# Designing a nanobody against a HypC-family chaperone

A strand phenylalanine stands out at this site on a bacterial HypC/HybG/HupF family hydrogenase formation chaperone. It directly follows a loop isoleucine and glycine, forming a nonpolar patch in a site that also includes polar strand residues and part of a helix.

Target sequence: MCLSIPSKITKIDKENNIATVDTMGVERQASLELVDQAVEVGDYVLIHIGFAMNKINEEDALASLEVYKEIIEKMEEDERRQAILEDEACPNKA

Starting nanobody (VHH): DVQLVESGGGLVQAGGSLRLSCAASGFTFTPIYEFWGRQAPGKGREWVSGIDTRSGSQAYASSVKGRFTISRDNAKNTLYLQMNNLKPEDTALYYCVKSKSDDYFSFSWYPDSFYWGQGTQVTVSS

Predicted complex (target, then binder):
């Protein structure tokens, strides 16, 4: 089952339509080409195969992230990054 | 030398179907992501569909979802785009794109991080 871990937009490159996102301390790029509504820095999105797909409200995002908090605090950065990226490739995401 | 060669484009009436193919050669690895992009005359490039080659997961632009299907044939090293219910607004040069990266960590969205095909023209008349 996909976890649908929310990612927070921390920077937007408007010219290339690319966001920098942070997911539980892991930073990487997402394309904004396929996202379902306009986004800005501070918004939360779900990512699927590198594309930001859906904007989600902050309350739902924070509640979801709280579920993973203790597990993530115990992981090394490489383990966290791998788990997040594998979740983004899950077939059941939007 | 990496080479991407698209085929399957052409002139088709609205409501019709086409299947695009992208034959790839020269790879010593499997790109982590592969995509179809398109560019209409006088417009910027846009992503149409993508596939994660490790998991098989697929993504689509909302404008084509339900009408287009991306797929791969691993034995033939060929990427496909099945396009159904074509509309005049689908008229564009369609190009195959494959990441230079074979893993999630090294992947980048900037254009220098991809191999690009030359494209195959799709023209949909009303």
């Amino acid at each position: 089952m996909c976890l649908s871990i929310p990612s927070k937009i921390t920077k937007i490159d408007k010219e290339n339509n690319i966001a920098t996102v942070d997911t539980m301390g892991v930073e990487r790029q997402a394309s904004l080409e396929l996202v379902d509504q306009a986004v800005e820095v501070g918004d939360y999105v779900l990512i699927h195969i590198g594309f930001a797909m859906n904007k989600i409200n902050e309350e739902d995002a924070l509640a979801s992230l709280e579920v993973y908090k203790e597990i993530i605090e115990k992981m090394e950065e490489d383990e966290r990054r791998q788990a997040i990226l594998e979740d983004e490739a899950c077939p059941n995401k939007a | 030398d990496v080479q991407l060669v698209e085929s399957g484009g052409g002139l088709v009436q609205a409501g019709g179907s086409l299947r695009l193919s992208c034959a790839a050669s020269g790879f010593t690895f499997t790109p982590i992501y592969e995509f179809w992009g398109r560019q209409a005359p006088g417009k910027g490039r846009e992503w149409v569909s993508g596939i994660d080659t490790r998991s098989g997961s697929q993504a689509y632009a909302s404008s084509v979802k339900g009408r287009f299907t991306i797929s791969r044939d691993n034995a033939k090293n060929t990427l496909y785009l099945q396009m159904n219910n074509l509309k005049p607004e689908d008229t564009a040069l369609y190009y195959c794109v494959k990441s230079k990266s074979d893993d999630y960590f090294s992947f980048s969205w900037y254009p220098d991080s991809f191999y690009w095909g030359q494209g195959t023209q799709v023209t949909v008349s009303s």

All structures and binding outcomes described here were predicted by computation, and none came from an experiment. Numbering runs sequentially along each chain and follows no antibody scheme.

In the starting model, binder Phe35, Trp47, Ala59 and Trp109 gathered around target Phe51, while binder Tyr33, Asp52 and Ala59 met target Ile49. CDR3 reached both the target strand carrying Gln29 and the helix carrying Leu85. A script chose the swaps, and each variant was built on and compared with the template, meaning the best design up to that point.

## 1. S57G, Y104G and Y110F

The first variant replaced binder Ser57, hydrogen-bonded to the target's Ala89 backbone, and Tyr104, which lay against target Leu85 and Ala89. It also took the hydroxyl from Tyr110, which bonded to target Asp13 and touched Asn16, Ile18 and Gln29. Together the swaps were expected to reduce affinity greatly. No reliable binding pose emerged. Lost hydrogen bonds and lost helix packing could both have contributed.

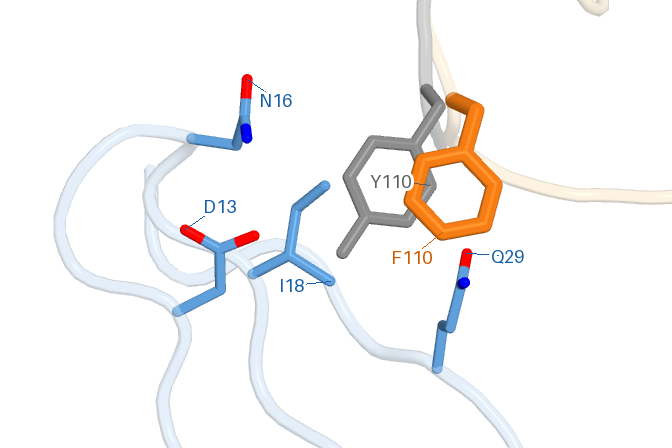
Y110F overlaid on the template's pose, with the old side chain in gray, the new one in orange and target Asp13, Asn16, Ile18 and Gln29 in blue. The close-ups each come from a single predicted structure, whose polar contacts are dashed; the text follows the consensus of the predictions, so the two can differ.

## 2. Y33Q

In CDR1, glutamine replaced Tyr33, which had rested on target Ile49. This single swap was expected to reduce affinity sharply. Gln33 formed a hydrogen bond to the Ile49 backbone, but binder Ala59 lost its contact with target Phe51. The polar bond probably could not make up for the nonpolar packing given away.

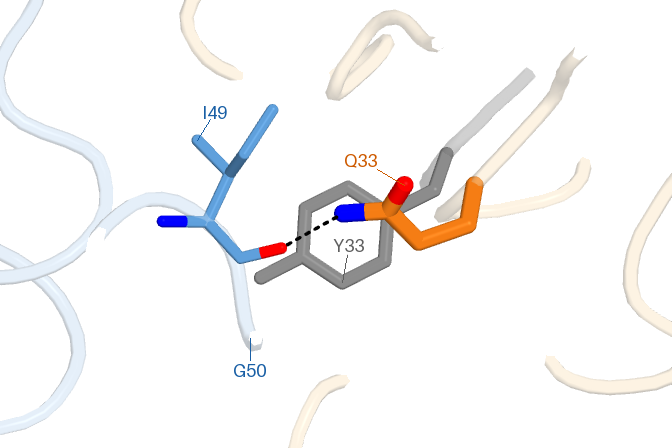
Y33Q beside target Ile49 and Gly50.

## 3. S57R, A59L and W109H

These swaps enlarged binder Ser57, the partner of the target's Ala89 backbone, and Ala59, which touched target Ile49 and Phe51. They also shrank Trp109, which contacted target Ile18, Gln29, Ala30, Ser31, Gly50 and Phe51, bonding through its backbone to Gln29 and through its side chain to the Gly50 backbone. A large reduction in affinity was expected, and the nanobody could not be placed with confidence. Histidine covers much less surface than tryptophan, though crowding in CDR2 was another possible cause.

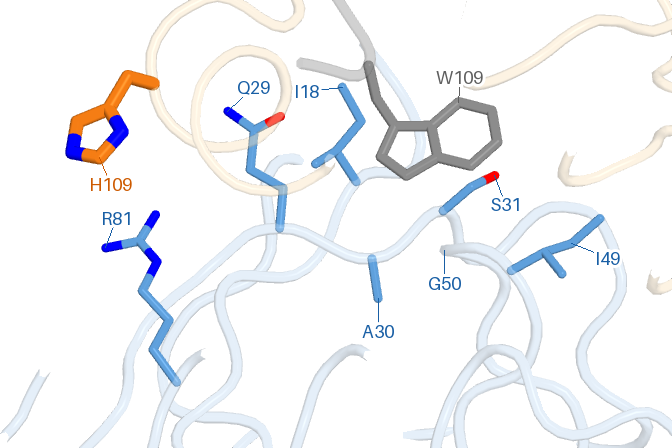
W109H superimposed on the template's pose, among target residues including Ile18, Gln29, Ser31 and Gly50.

## 4. F35L

Binder Phe35, a CDR1 residue lying against target Phe51, became leucine. The swap was expected to enhance affinity, and this variant became the template. Leu35 still touched Phe51, so the contact did not require a second aromatic ring. The smaller, more flexible side chain may have fitted more comfortably, although the contacts alone did not explain the gain.

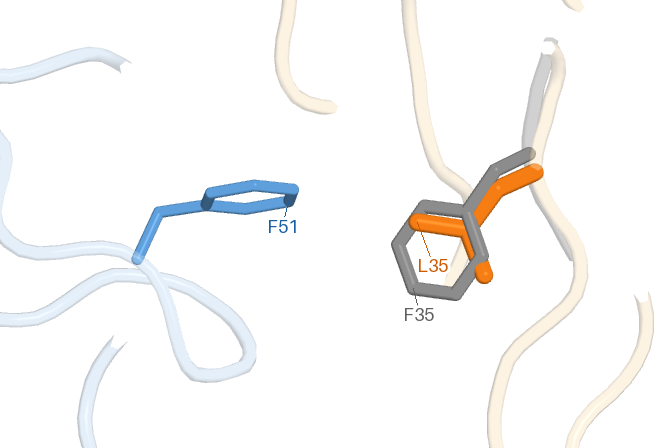
F35L next to target Phe51.

## 5. Y33I, S57Y and F105L

With Leu35 in place, this variant changed binder Tyr33 on target Ile49, Ser57 at the target's Ala89 backbone, and Phe105 against target Arg81 and Leu85. The combination was expected to reduce affinity severely. It yielded no trustworthy pose from which to read new contacts. Tyrosine may have been too bulky for the serine's place, but that swap was not isolated.

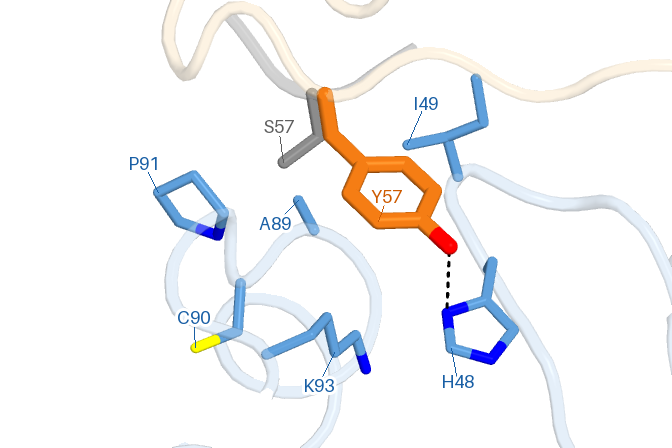
S57Y near target His48, Ile49, Ala89, Cys90 and Pro91.

## 6. Y33L, S55E and F105L

Leucines replaced binder Tyr33, on target Ile49, and Phe105, on target Arg81 and Leu85. Glutamate replaced Ser55, which had bonded to the target's Ala89 backbone. Enhanced affinity was expected, so all three swaps joined F35L in the template.

Both leucines kept their predecessors' partners, and binder Tyr104 gained a contact with target Ile49. Glu55 gave up the hydrogen bond and only grazed target Ala89 and Pro91. Better nonpolar packing around Ile49 was a plausible explanation, but no single swap could be credited. Since F105L also appeared in variant 5, it was unlikely to have caused that loss by itself.

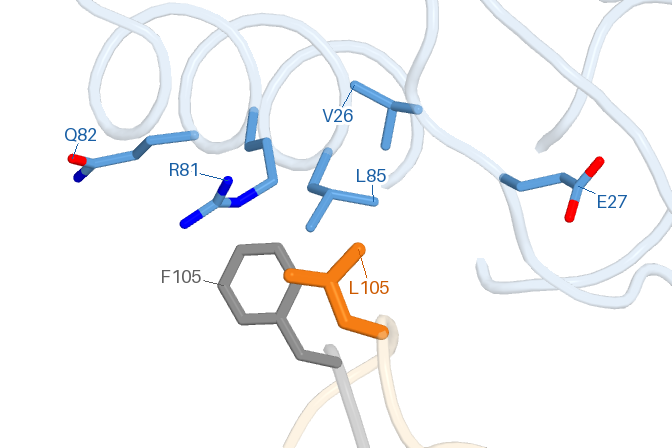
F105L with target Val26, Glu27, Arg81, Gln82 and Leu85.

## 7. S57Y, L105M and F107P

The swaps fell on binder Ser57, bonded to the target's Ala89 backbone, Leu105, against target Arg81 and Leu85, and Phe107, which only brushed target Gln29. Expected affinity fell far below that of the new template. The model offered no dependable arrangement of the two proteins. S57Y had now appeared in another such variant, which cast suspicion on it, although proline could also have distorted CDR3 by restricting its backbone.

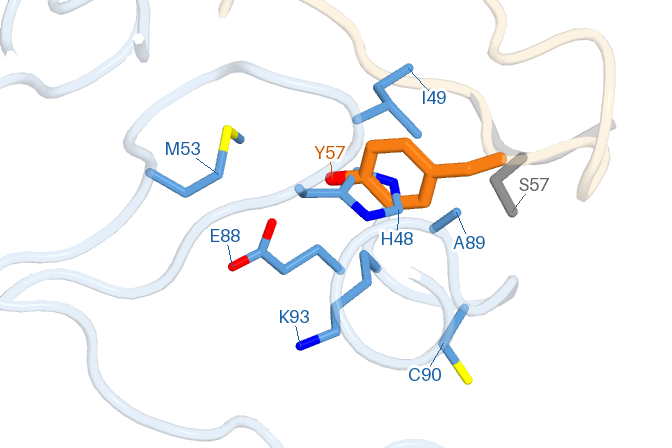
S57Y laid over the template's pose, near target His48, Ile49, Glu88, Ala89 and Cys90.

## 8. S57T, Q58E and L105Q

Before these swaps, binder Ser57 bonded to the target's Ala89 backbone, the Gln58 backbone bonded to target His48, and Leu105 leaned on target Arg81 and Leu85. The variant was expected to reduce affinity substantially. The nanobody shifted, leaving Thr57 and Glu58 in faint contact with target Glu66 and Val67, respectively, and Gln105 without a stable partner. Binder Glu46 escaped its close approach to the similarly charged target Glu33, but that relief apparently did not offset the lost contacts.

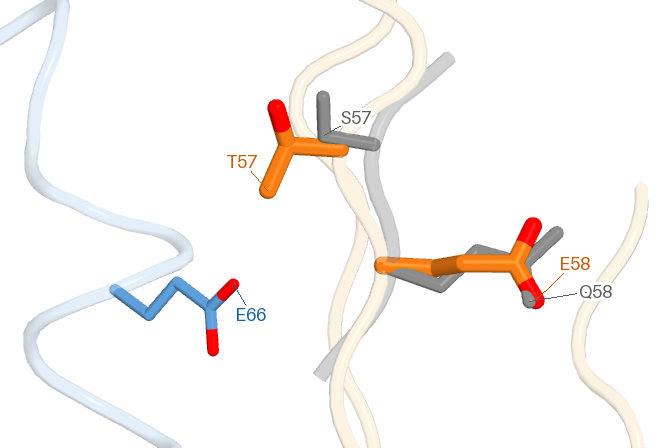
S57T and Q58E near target Glu66, with the template superimposed on the variant's pose.

## 9. G50E, D52W and Y104E

All three binder positions bordered target Ile49: Gly50 touched it lightly, Asp52 sat against it, and Tyr104 contacted both it and target Leu85. Changing them together was expected to reduce affinity greatly. No convincing pose was found. Placing two carboxylates beside a nonpolar patch probably carried a cost, since charged groups resist losing their water, and the tryptophan may have added crowding.

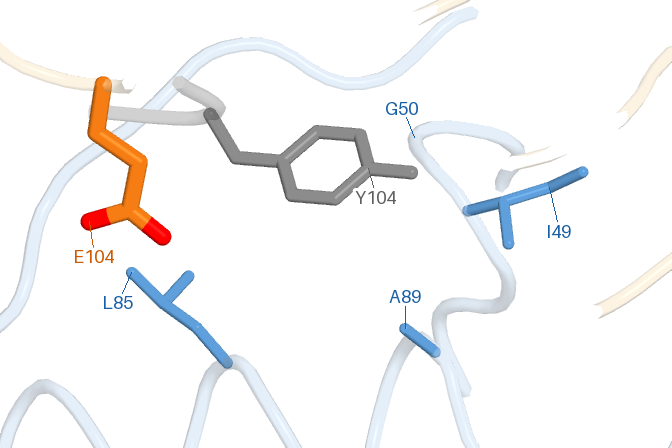
Y104E overlaid on the template's pose, with target Ile49, Gly50, Leu85 and Ala89.

## 10. D52L, Y104K and L105Y

This variant altered binder Asp52 on target Ile49, Tyr104 on target Ile49 and Leu85, and Leu105 on target Arg81 and Leu85. The expected result was a steep reduction in affinity.

Leu52 reached target Ala89 as well as Ile49, and Tyr105 added target Gln82, but Lys104 retained only Leu85. Elsewhere, binder Leu33 left Ile49, and the backbone of binder Trp47 lost its hydrogen bond to target Glu33. The added contacts seemed to come at the expense of more useful ones.

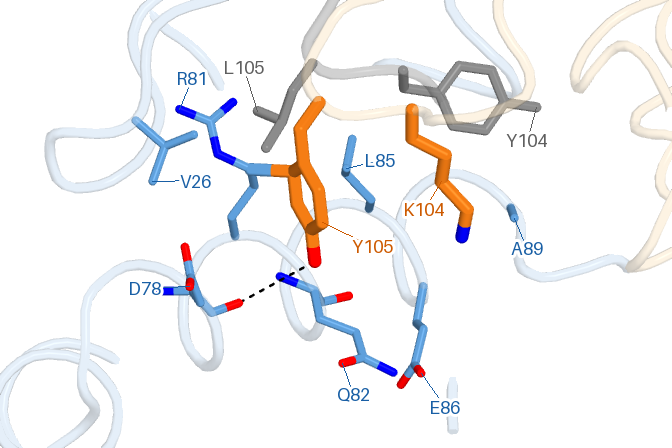
L105Y and Y104K among target residues including Arg81, Gln82, Leu85 and Ala89.

## 11. D52Y

Here binder Asp52, against target Ile49, was changed alone. Tyrosine was expected to reduce affinity by a wide margin. It touched target Ile49, Glu88 and Ala89 and even formed a hydrogen bond to Glu88. However, binder Leu33 and Tyr104 both lost Ile49, and the bond between binder Trp47 and target Glu33 disappeared again. A bulkier residue at position 52 probably displaced its neighbors from the target, a reading consistent with variants 9 and 10.

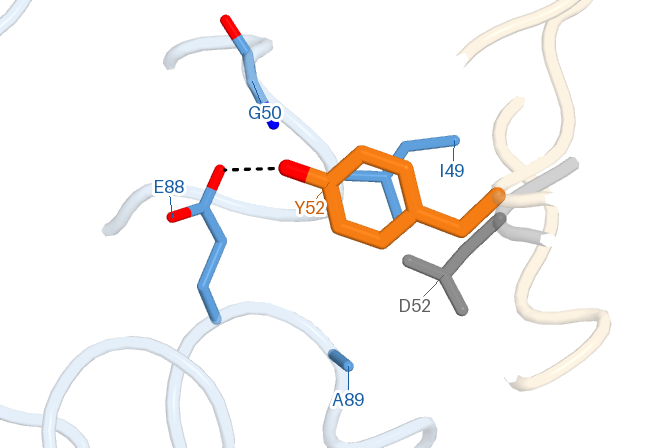
D52Y with target Ile49, Gly50, Glu88 and Ala89.

## 12. Y110V

Valine took the place of binder Tyr110, which bonded to target Asp13 and lay across Asn16, Ile18 and Gln29. That alone was expected to reduce affinity drastically, and the binding pose became uncertain. Valine is nonpolar but short and lacks a hydroxyl, so it probably could neither span this surface nor engage Asp13.

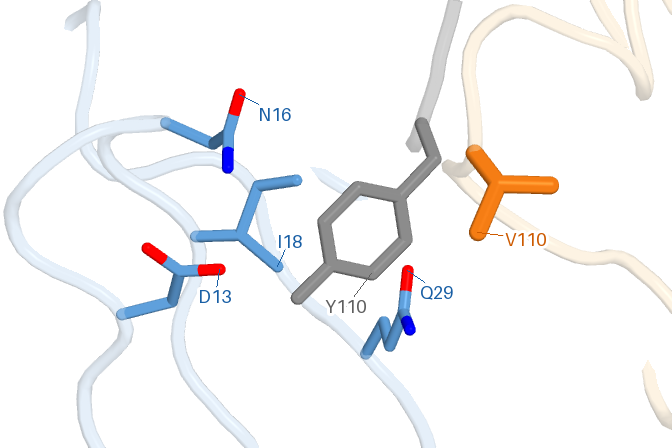
Y110V set onto the template's pose, beside target Asp13, Asn16, Ile18 and Gln29.

## 13. S57F, F107E and W109N

This variant replaced binder Ser57 at the target's Ala89 backbone, Phe107 at the edge of target Gln29, and Trp109, whose contacts stretched from target Ile18 to Phe51. Affinity was expected to be much reduced. The complex could not be modelled with confidence. Loss of the broad tryptophan ring was a likely contributor, but as in variant 3, Ser57 had changed at the same time.

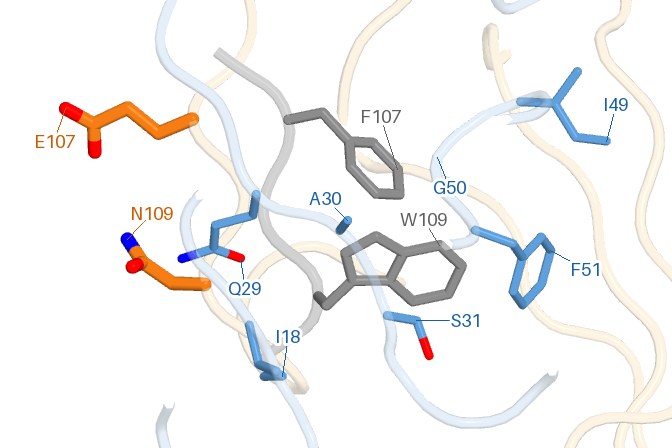
W109N and F107E superimposed on the template's pose, with target residues including Ile18, Gln29, Gly50 and Phe51.

## 14. Y110D

Binder Tyr110 became aspartate, at the position bonded to target Asp13 and touching Asn16, Ile18 and Gln29. The swap was expected to reduce affinity severely, and it left no credible pose. Aspartate removed the ring and brought a negative charge toward Asp13. Repulsion may have mattered, but neutral valine had also fared badly, which pointed to the missing tyrosine as the common cause.

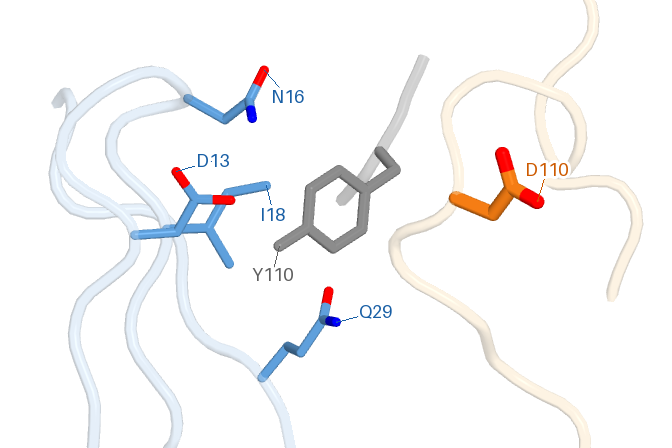
Y110D overlaid on the template's pose, near target Asp13, Asn16, Ile18 and Gln29.

## 15. A59G

This swap removed only the methyl group of binder Ala59, which nestled against target Ile49 and Phe51. A large reduction in affinity was expected, with no well-defined pose. The methyl may have filled a small nonpolar space, and glycine could also have loosened the CDR2 backbone.

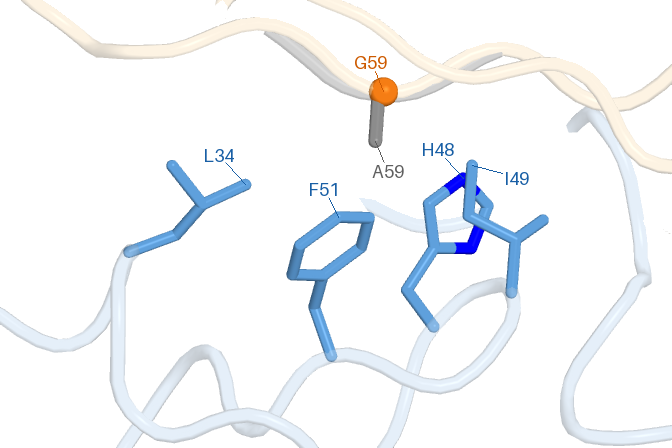
A59G among target Leu34, His48, Ile49 and Phe51.

## 16. A59E, W109F and Y110F

Glutamate replaced binder Ala59 on target Ile49 and Phe51. Phenylalanines replaced Trp109, bonded to target Gln29 and Gly50, and Tyr110, bonded to target Asp13. The set was expected to reduce affinity greatly.

Both new rings kept some packing, but they lost those hydrogen bonds and their contact with Gln29. Glu59 bonded to target His48 and touched Ile49 and Met53, though no longer Phe51. Binder Glu55 and Ser57 gained packing against target Pro91 and His48, respectively, while binder Gln58 lost its backbone bond to His48. Aromatic bulk without polar groups may have been insufficient, but its effect could not be separated from that of the new charge.

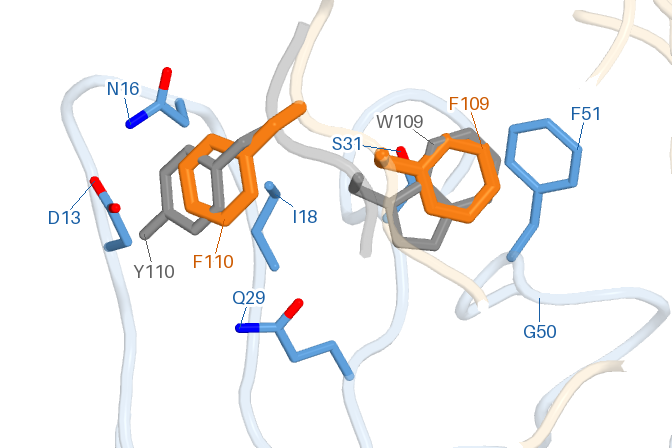
W109F and Y110F with target Asp13, Asn16, Ile18, Gln29, Ser31, Gly50 and Phe51.

## The resulting design

The best design overall was variant 6, carrying Y33L, F35L, S55E and F105L. These swaps were expected to enhance affinity over the starting nanobody, and the interface was predicted with moderate confidence.

Final sequence: DVQLVESGGGLVQAGGSLRLSCAASGFTFTPILELWGRQAPGKGREWVSGIDTREGSQAYASSVKGRFTISRDNAKNTLYLQMNNLKPEDTALYYCVKSKSDDYLSFSWYPDSFYWGQGTQVTVSS

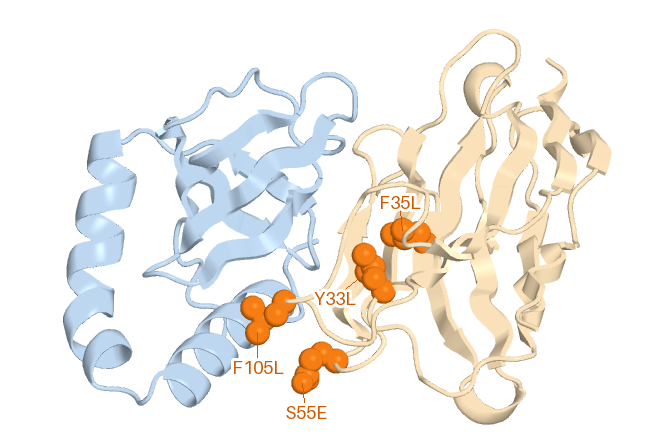
The whole final complex, with the target in pale blue, the binder in pale orange and the side chains changed from the start as orange spheres.

## What this target wants from a binder

Around target Ile49 and Phe51, the predictions favored compact nonpolar side chains: leucine at binder position 35, alanine at 59 and, as part of a combined change, leucine at 33. Binder Tyr104 and the untested framework Trp47 added aromatic cover. Position 52 did best as aspartate, and glutamine at 33, tyrosine at 52 and glycine at 59 were each disfavored alone.

On the target's strands, the predictions favored binder Trp109 and Tyr110, aromatic residues that both pack and form hydrogen bonds. Single swaps supported Tyr110 directly, whereas Trp109 was changed only in combinations. The same caution applied to binder Ser57, the small hydrogen-bonding partner of target Ala89, although every variant replacing it fared far worse. Against target Arg81 and Leu85, leucine sufficed at binder position 105.

Overall, the models argued against adding bulk or new charge beside target Ile49 and against trimming the aromatic pair at binder positions 109 and 110. New hydrogen bonds did not improve predicted affinity when the surrounding packing was lost along the way.